# Tuning a nanobody against an ArsR-type protein

The target is a bacterial HTH arsR-type domain-containing protein.

Target sequence: MARAATTADAFNAVAEPRRRQILDLLAQRERPVNDLVELLGLAQPQVSKHLRVLREVDLVHVRDEGRQRMYRINPGPLRDIHDWLRKYEQFWTERFDLMDTVLQELIEEDADDHD

Starting nanobody, numbered sequentially along its chain: QVQLQESGGGLVQAGGSLRLSCAASGGAEDIVYMAWFRQAPGKAREFAAGIHSVFESTDYEDSVKGRFTISRDNAKNTMYLQMNSLKPEDTAVYYCAARQGLFLFNPSEADAYDYWGKGTQVTVSS

Backbone model:
């Protein structure tokens, strides 16, 4: 039996980079699926699957415009996720910015050695 | 390419008011977050206020909260900063900054912004 969508389901939805790209594009304007397919370079079934996930957790809405389905961002729930993540990212960014720099240097040194 | 043009700076006496504008052009519809940074003589550039056009939310640095009000006219792609109760320590070059991505976790970090204006001088005399 499928469970109802929760806040955790919405967070999982935005963890996927492709779904964040979709949300960025929809923040600019409403778009049909074919726009997203072209802009992302993904197959239509992949885009449609991502849109279904986003719609199921109420992060996007769809409306009919003639023969096209137009998708748009739903800003309320997204704002809640964004504000929550902003608290944690600000706290952790000060500590992890230094660590990311060190890790990037180590990755670059490892790549050079490996070649 | 997005271009940002500030205006509205000038000289004002302490306790006075100014209104800054930042007009965005050249693909400005992709901009989701706009902010004002300021740089006082001899100091680092620091965040003052920002506005998210999608979430319709605002951010203020503590030193300006209650005195400054940020707003945006999305139809004109223009951001405004109403500065009231100005103090000599508000003297700075004010820069408009803009970002495209929907999520912005650290609005105070200058590196998070994709576009910058040339700045407008605000001078508050005692």
């Amino acid at each position: 039996m499928a469970r109802a969508a929760t806040t955790a389901d919405a967070f999982n939805a935005v963890a996927e980079p492709r779904r964040r790209q979709i949300l960025d594009l929809l923040a600019q304007r409403e778009r049909p699926v074919n726009d997203l397919v072209e802009l992302l370079g993904l197959a239509q079934p992949q885009v449609s699957k991502h849109l279904r996930v986003l719609r199921e957790v109420d992060l996007v809405h769809v409306r009919d415009e003639g023969r096209q389905r137009m998708y748009r961002i739903n800003p309320g729930p997204l704002r809640d996720i964004h504000d929550w993540l902003r608290k944690y990212e600000q706290f952790w960014t000060e500590r992890f910015d230094l660590m990311d720099t060190v890790l990037q240097e180590l990755i670059e040194e490892d790549a050079d050695d490996h070649d | 390419q997005v271009q940002l043009q500030e205006s509205g700076g000038g000289l004002v006496q302490a306790g006075g008011s100014l209104r800054l504008s930042c007009a965005a052009s050249g693909g400005a519809e992709d901009i989701v977050y706009m902010a004002w940074f300021r740089q006082a003589p001899g100091k680092a550039r620091e965040f003052a206020a920002g506005i998210h056009s999608v979430f319709e939310s605002t951010d203020y640095e503590d030193s300006v909260k209650g005195r400054f009000t940020i707003s945006r006219d999305n139809a004109k792609n223009t951001m405004y900063l109403q500065m009231n109760s100005l103090k000599p320590e508000d003297t700075a070059v004010y820069y408009c900054a803009a970002r495209q991505g929907l999520f912005l976790f650290n609005p105070s970090e200058a590196d998070a912004y994709d576009y910058w204006g040339k700045g407008t001088q605000v001078t508050v005399s005692s």

None of these binders has been made or tested, so all structures and binding effects are predictions.

## Candidate 1

Do Asp30Ser, His52Asn and Asp114Ala strengthen or weaken the complex?

They are predicted to weaken it, leaving no reliable pose. In CDR1, Asp30 rests against the target's Gln28 and forms a salt bridge with its Arg29, which neutral serine cannot do. The other two positions had no steady contact, and the cause is not isolated. The starting nanobody remains the working design.

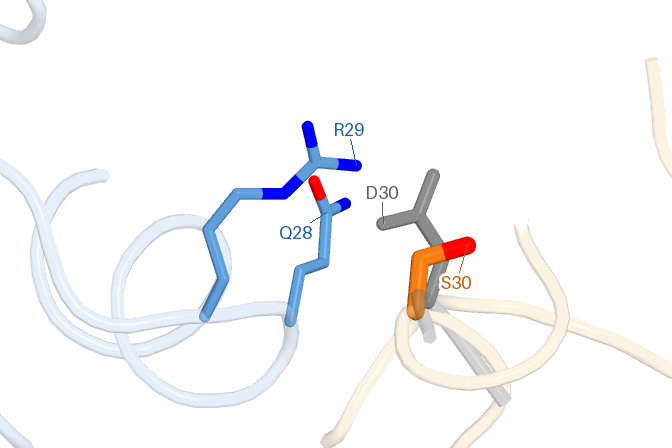
Asp30Ser beside the target's Gln28 and Arg29, with the old side chain gray, the new one orange and target residues blue. These views use one predicted model apiece and draw its polar contacts as dashes; only those that persist from model to model count as bonds in the text.

## Candidate 2

Good or bad for binding: Gly101Arg with Leu104Gln?

Very bad, by prediction, with no dependable placement. In CDR3, Gly101 grazes the target's Asp24, while the Leu104 backbone hydrogen-bonds to the target's His82 and Arg86. Added bulk at 101 or polarity at 104 might disturb the loop. Neither is kept.

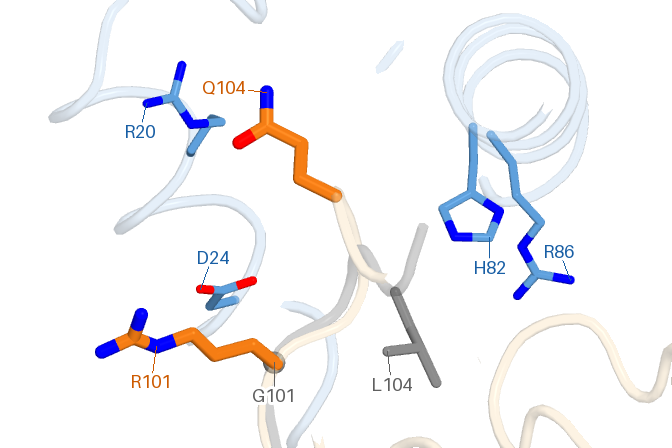
Leu104Gln and Gly101Arg, laid onto the earlier pose, with the target's Arg20, Asp24, His82 and Arg86.

## Candidate 3

Are Val32Leu, Tyr33Leu and Leu102Phe worth making?

Probably not; binding is predicted to fall sharply. Leu102 sits against the target's Leu23, Ala27 and Ile73, where a rigid ring may not fit. Val32 and Tyr33 only brush the target. With no trustworthy pose to confirm the cause, the working design stands.

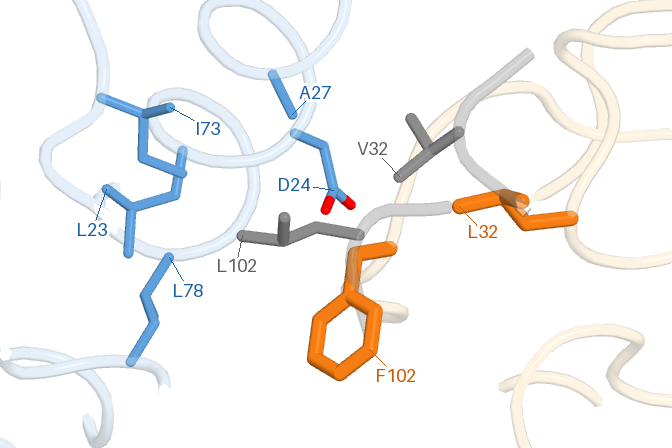
Leu102Phe and Val32Leu with the target's Leu23, Asp24, Ala27, Ile73 and Leu78.

## Candidate 4

Any binding benefit from Asp30Thr, Phe105Met and Glu109Arg?

Yes, a predicted benefit. Thr30 still meets the target's Gln28 but gives up the salt bridge. Met105 keeps phenylalanine's contacts with the target's His82, Leu85 and Arg86 and loses Glu89. Position 109 makes no steady contact either way.

Flexible methionine may suit this helical surface, though the contacts alone do not explain the gain. All three enter the working design.

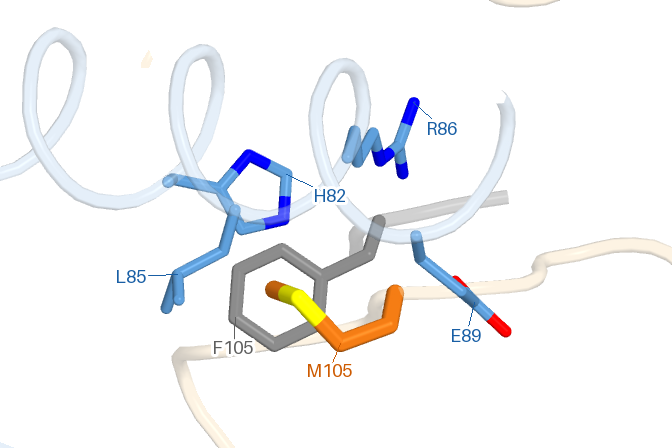
Phe105Met with the target's His82, Leu85, Arg86 and Glu89.

## Candidate 5

Do Val32Ile, Phe55Tyr and Phe103Asn tighten or loosen the complex?

They are predicted to loosen it greatly, and no reliable pose emerges. Phe55, in CDR2, lies against the target's Leu78, Arg79 and His82, and Phe103 against its Ile81 and His82. Adding a hydroxyl to one ring and replacing the other with an amide may spoil this largely nonpolar packing. All three are dropped.

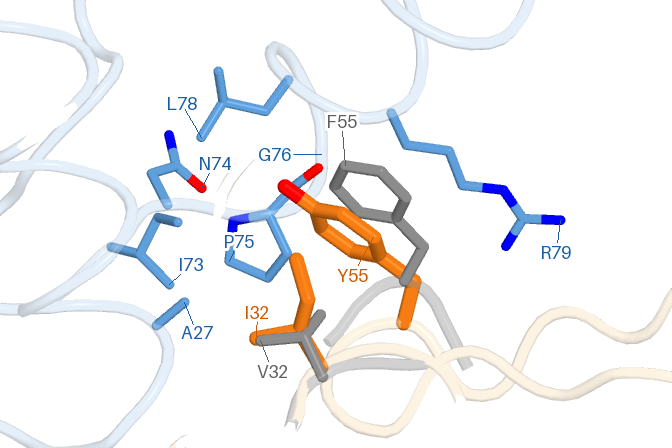
Phe55Tyr and Val32Ile, laid onto the earlier pose, near the target's Ala27, Pro75, Leu78 and Arg79.

## Candidate 6

Are Leu104Ile, Ser108Gly and Ala112Asp good or bad for binding?

Good, according to the prediction. Ile104 preserves the backbone hydrogen bonds to the target's His82 and Arg86, while 108 and 112 still lack steady contacts. Elsewhere, Val54 gains the target's Pro75 and Leu102 gains its Leu78, suggesting that the loops settle more snugly. All three are carried forward, with no way to credit just one.

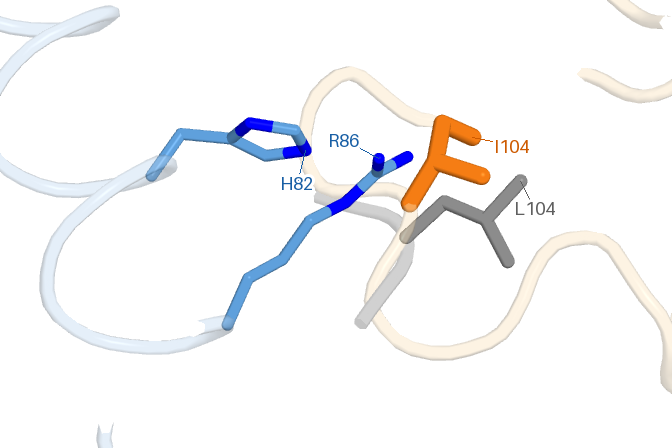
Leu104Ile with the target's His82 and Arg86.

## Candidate 7

Would Val54Tyr and Phe55Leu be worth it?

Probably not; a steep drop in binding is expected, with no credible pose. Val54 fits against the target's Ala27 and Pro75, where tyrosine may be too large. Leucine at 55 lacks the flat ring that spans the target's Pro75, Leu78, Arg79 and His82. The working design is unchanged.

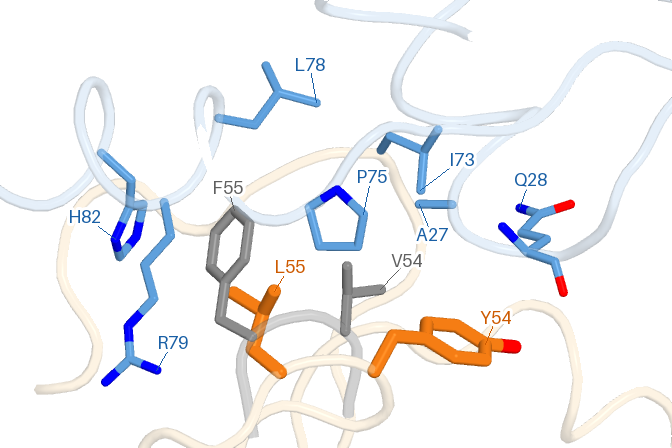
Phe55Leu and Val54Tyr, laid onto the earlier pose, near the target's Ala27, Pro75, Leu78, Arg79 and His82.

## Candidate 8

Does binding benefit from Phe55Ile and Leu102Ser?

No, they are a major predicted liability, and the pose becomes uncertain. Phe55 and Leu102 both contact the target's Leu78. Shrinking both, and making one polar, probably leaves that hydrophobic patch poorly covered. Neither is kept.

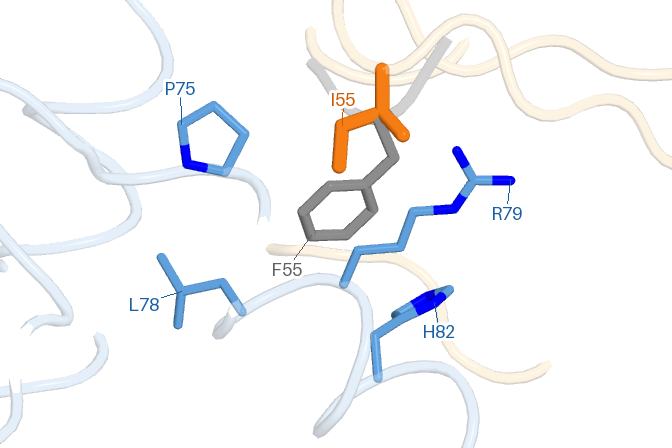
Phe55Ile, laid onto the earlier pose, with the target's Pro75, Leu78, Arg79 and His82.

## Candidate 9

Do Val54Leu and Leu102Ala strengthen or weaken the complex?

They weaken it severely in the prediction, which finds no reliable placement. Alanine is probably too short to replace Leu102 against the target's Ala27, Ile73 and Leu78. A longer residue at 54, also beside that Ala27, evidently does not compensate. Both are discarded.

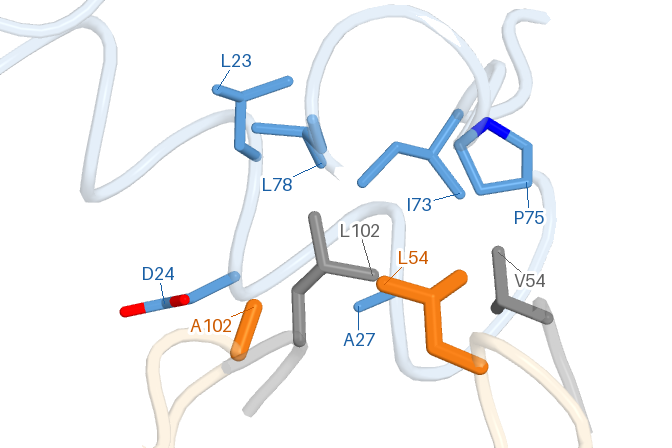
Leu102Ala and Val54Leu near the target's Leu23, Ala27, Ile73, Pro75 and Leu78.

## Candidate 10

Good or bad for binding: Phe55Val, Leu102Arg and Asn106Asp?

Very bad, as modelled, with no dependable pose. Valine offers less surface than Phe55, and arginine would bring charge to the nonpolar site of Leu102. Asp106 could also repel the target's Glu89, which Asn106 only skims. None is adopted.

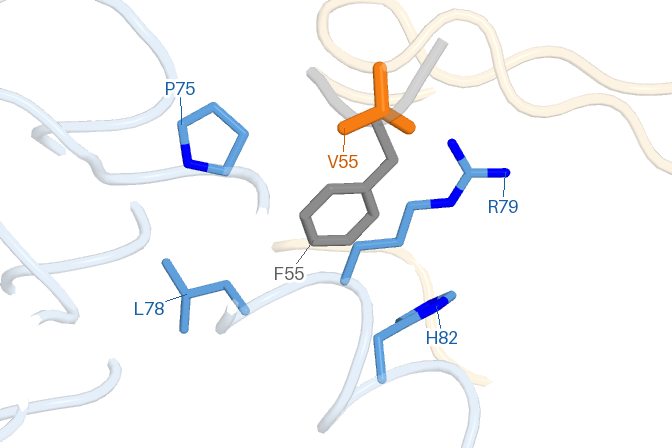
Phe55Val, laid onto the earlier pose, with the target's Pro75, Leu78, Arg79 and His82.

## Candidate 11

Is it worth combining Glu29Leu, Val54Met and Asn106Tyr?

Probably not; predicted binding falls a long way, and no convincing pose remains. Glu29 and Asn106 touch the target only lightly, at Gln28 and Glu89 respectively. Larger side chains at 54 and 106 may crowd the interface, but the old contacts cannot settle this. The working design stays.

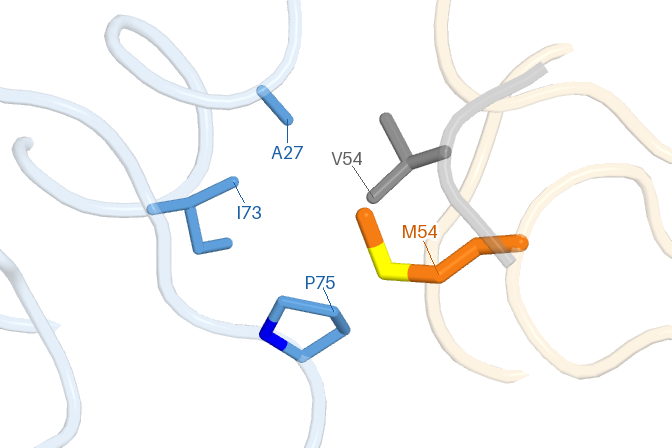
Val54Met with the target's Ala27, Ile73 and Pro75.

## Candidate 12

Any binding gain from Thr30Val, Ile104Leu and Met105Phe?

None; the predicted loss is large. Val30 keeps the target's Gln28, and Leu104 keeps both backbone bonds. Phe105 holds the target's Leu85 but trades its His82 for Glu89. Val54 also loses the target's Pro75, and Leu102 loses its Ala27.

Two substitutions restore starting residues, hinting that Ile104 and Met105 help seat the loops, though Val30 may share the blame. The set is rejected.

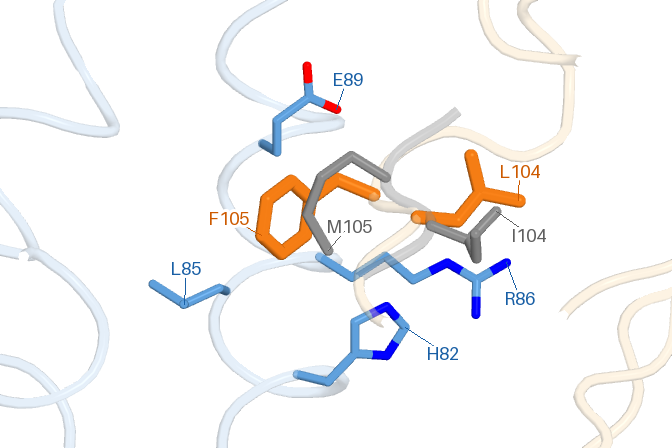
Met105Phe and Ile104Leu with the target's His82, Leu85, Arg86 and Glu89.

## Candidate 13

Do Glu29Asp and Gly101Lys strengthen or weaken the complex?

They are predicted to strengthen it. Both positions previously just grazed the target. Now the binder's Asp29 forms a salt bridge with the target's Arg29, and Lys101 packs against and pairs with the target's Asp24. Phe103 also regains the target's Ile81.

Matching charges beside the hydrophobic patch probably explains the gain. Arginine at 101 fared poorly, but alongside Leu104Gln, so positive charge need not have been at fault. Both substitutions join the working design.

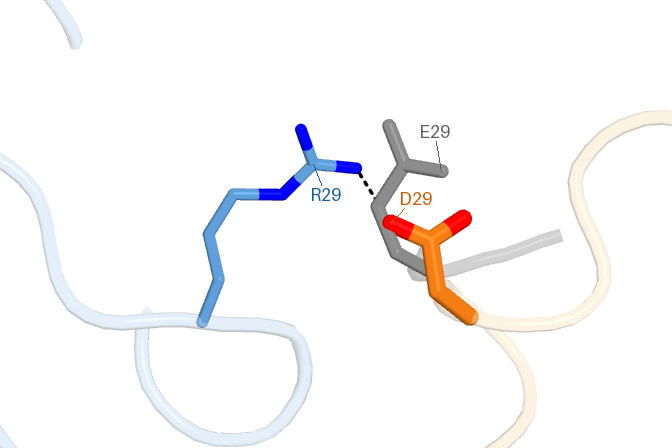
The binder's Glu29Asp with the target's Arg29.

## Candidate 14

Are Asp29Pro and Val54Met good or bad for binding?

Bad, by prediction. Pro29 touches the target's Gln28 but loses the salt bridge, while Met54 adds the target's Ile73 to its contacts. The pose shifts, giving Thr30, Ser57 and Thr58 new hydrogen bonds to the target. However, Phe55, Lys101 and Leu102 lose packing against the target's Pro75, Asp24 and Ala27, respectively. The losses apparently outweigh the gains, and neither substitution is kept.

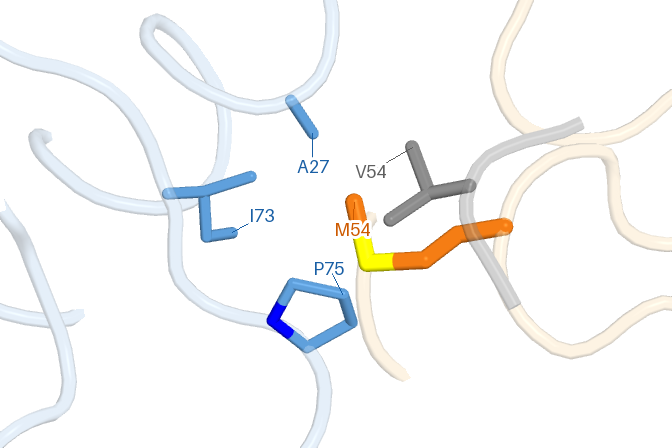
Val54Met with the target's Ala27, Ile73 and Pro75.

## Candidate 15

Are Thr30Pro, Leu102Lys and Asn106Glu worth trying?

Probably not; binding is expected to drop steeply, with no reliable pose. Lysine would put charge where Leu102 meets the target's Ile73 and Leu78. Glutamate could repel the target's Glu89, and proline could reshape CDR1 beside the target's Gln28. All are dropped.

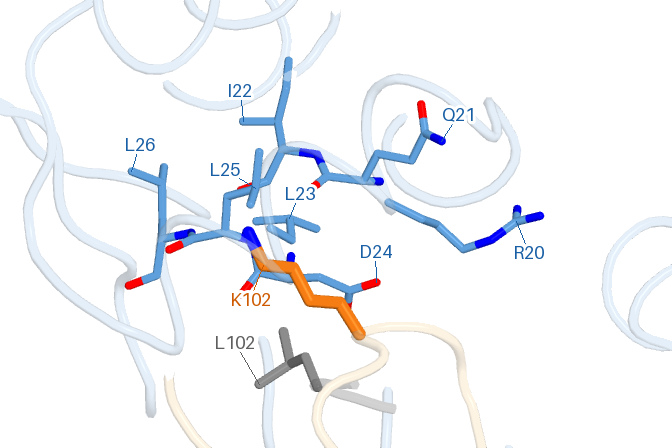
Leu102Lys, laid onto the earlier pose, beside the target's Arg20 through Leu26.

## Candidate 16

Any benefit from Val54Leu, Phe55Tyr and Lys101Leu?

None. They are a serious predicted liability and leave the placement uncertain. Leucine cannot reproduce Lys101's salt bridge to the target's Asp24, and enlarging both CDR2 residues may crowd the target's Pro75. The working design stands.

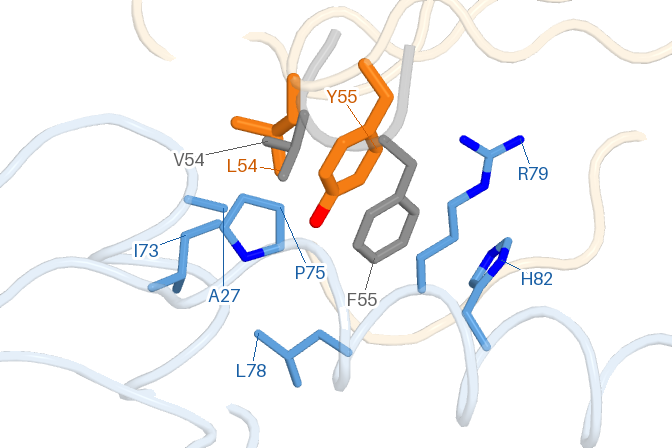
Phe55Tyr and Val54Leu, laid onto the earlier pose, near the target's Ala27, Pro75, Leu78, Arg79 and His82.

## Candidate 17

Do Asp29Tyr and Phe55Ile strengthen or weaken the complex?

They are predicted to weaken it greatly. Tyr29 lies against the target's Gln28 and Arg29 without a salt bridge. Ile55 keeps most of phenylalanine's contacts but misses the target's Pro75. Although Phe103 gains the target's Leu78, Val54, Lys101 and Leu102 all lose some packing, suggesting a looser fit overall. Neither is adopted.

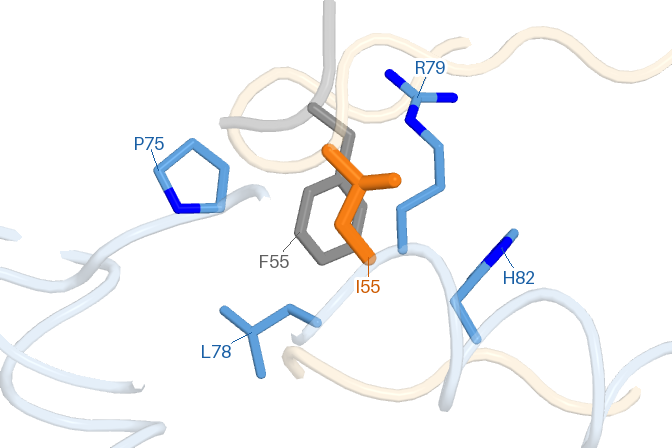
Phe55Ile with the target's Pro75, Leu78, Arg79 and His82.

## What this target wants

Candidate 13 is the best design, predicted to bind far better than the start and with a confidently modelled interface. It carries Glu29Asp, Asp30Thr, Gly101Lys, Leu104Ile, Phe105Met, Ser108Gly, Glu109Arg and Ala112Asp.

Final sequence: QVQLQESGGGLVQAGGSLRLSCAASGGADTIVYMAWFRQAPGKAREFAAGIHSVFESTDYEDSVKGRFTISRDNAKNTMYLQMNSLKPEDTAVYYCAARQKLFIMNPGRADDYDYWGKGTQVTVSS

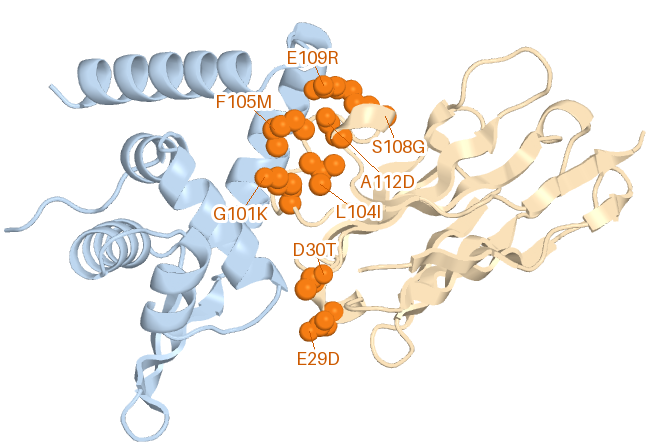
The final complex, with the target pale blue, the binder pale orange and side chains that differ from the start as orange spheres.

The predictions favor a closely fitted hydrophobic center: compact Val54, aromatic Phe55 and aliphatic Leu102 over the target's Ala27, Ile73, Pro75 and Leu78. Every candidate altering one of these fared worse, although each carried more than one substitution.

Along the target's helix from Ile81 to Arg86, they favor nonpolar Phe103, Ile104, Met105 and Pro107. Backbone hydrogen bonds run from binder positions 55, 102 and 104 to the target's Arg79, Asp24, and His82 and Arg86, respectively.

Around this center, they favor complementary charges: the binder's Asp29, Asp59 and Lys101 pair with the target's Arg29, Arg86 and Asp24.

The changes to avoid, as far as these combined substitutions show, are extra bulk at 54, replacing phenylalanine at 55, a small, aromatic or charged residue at 102, and removing the charges at 29 and 101.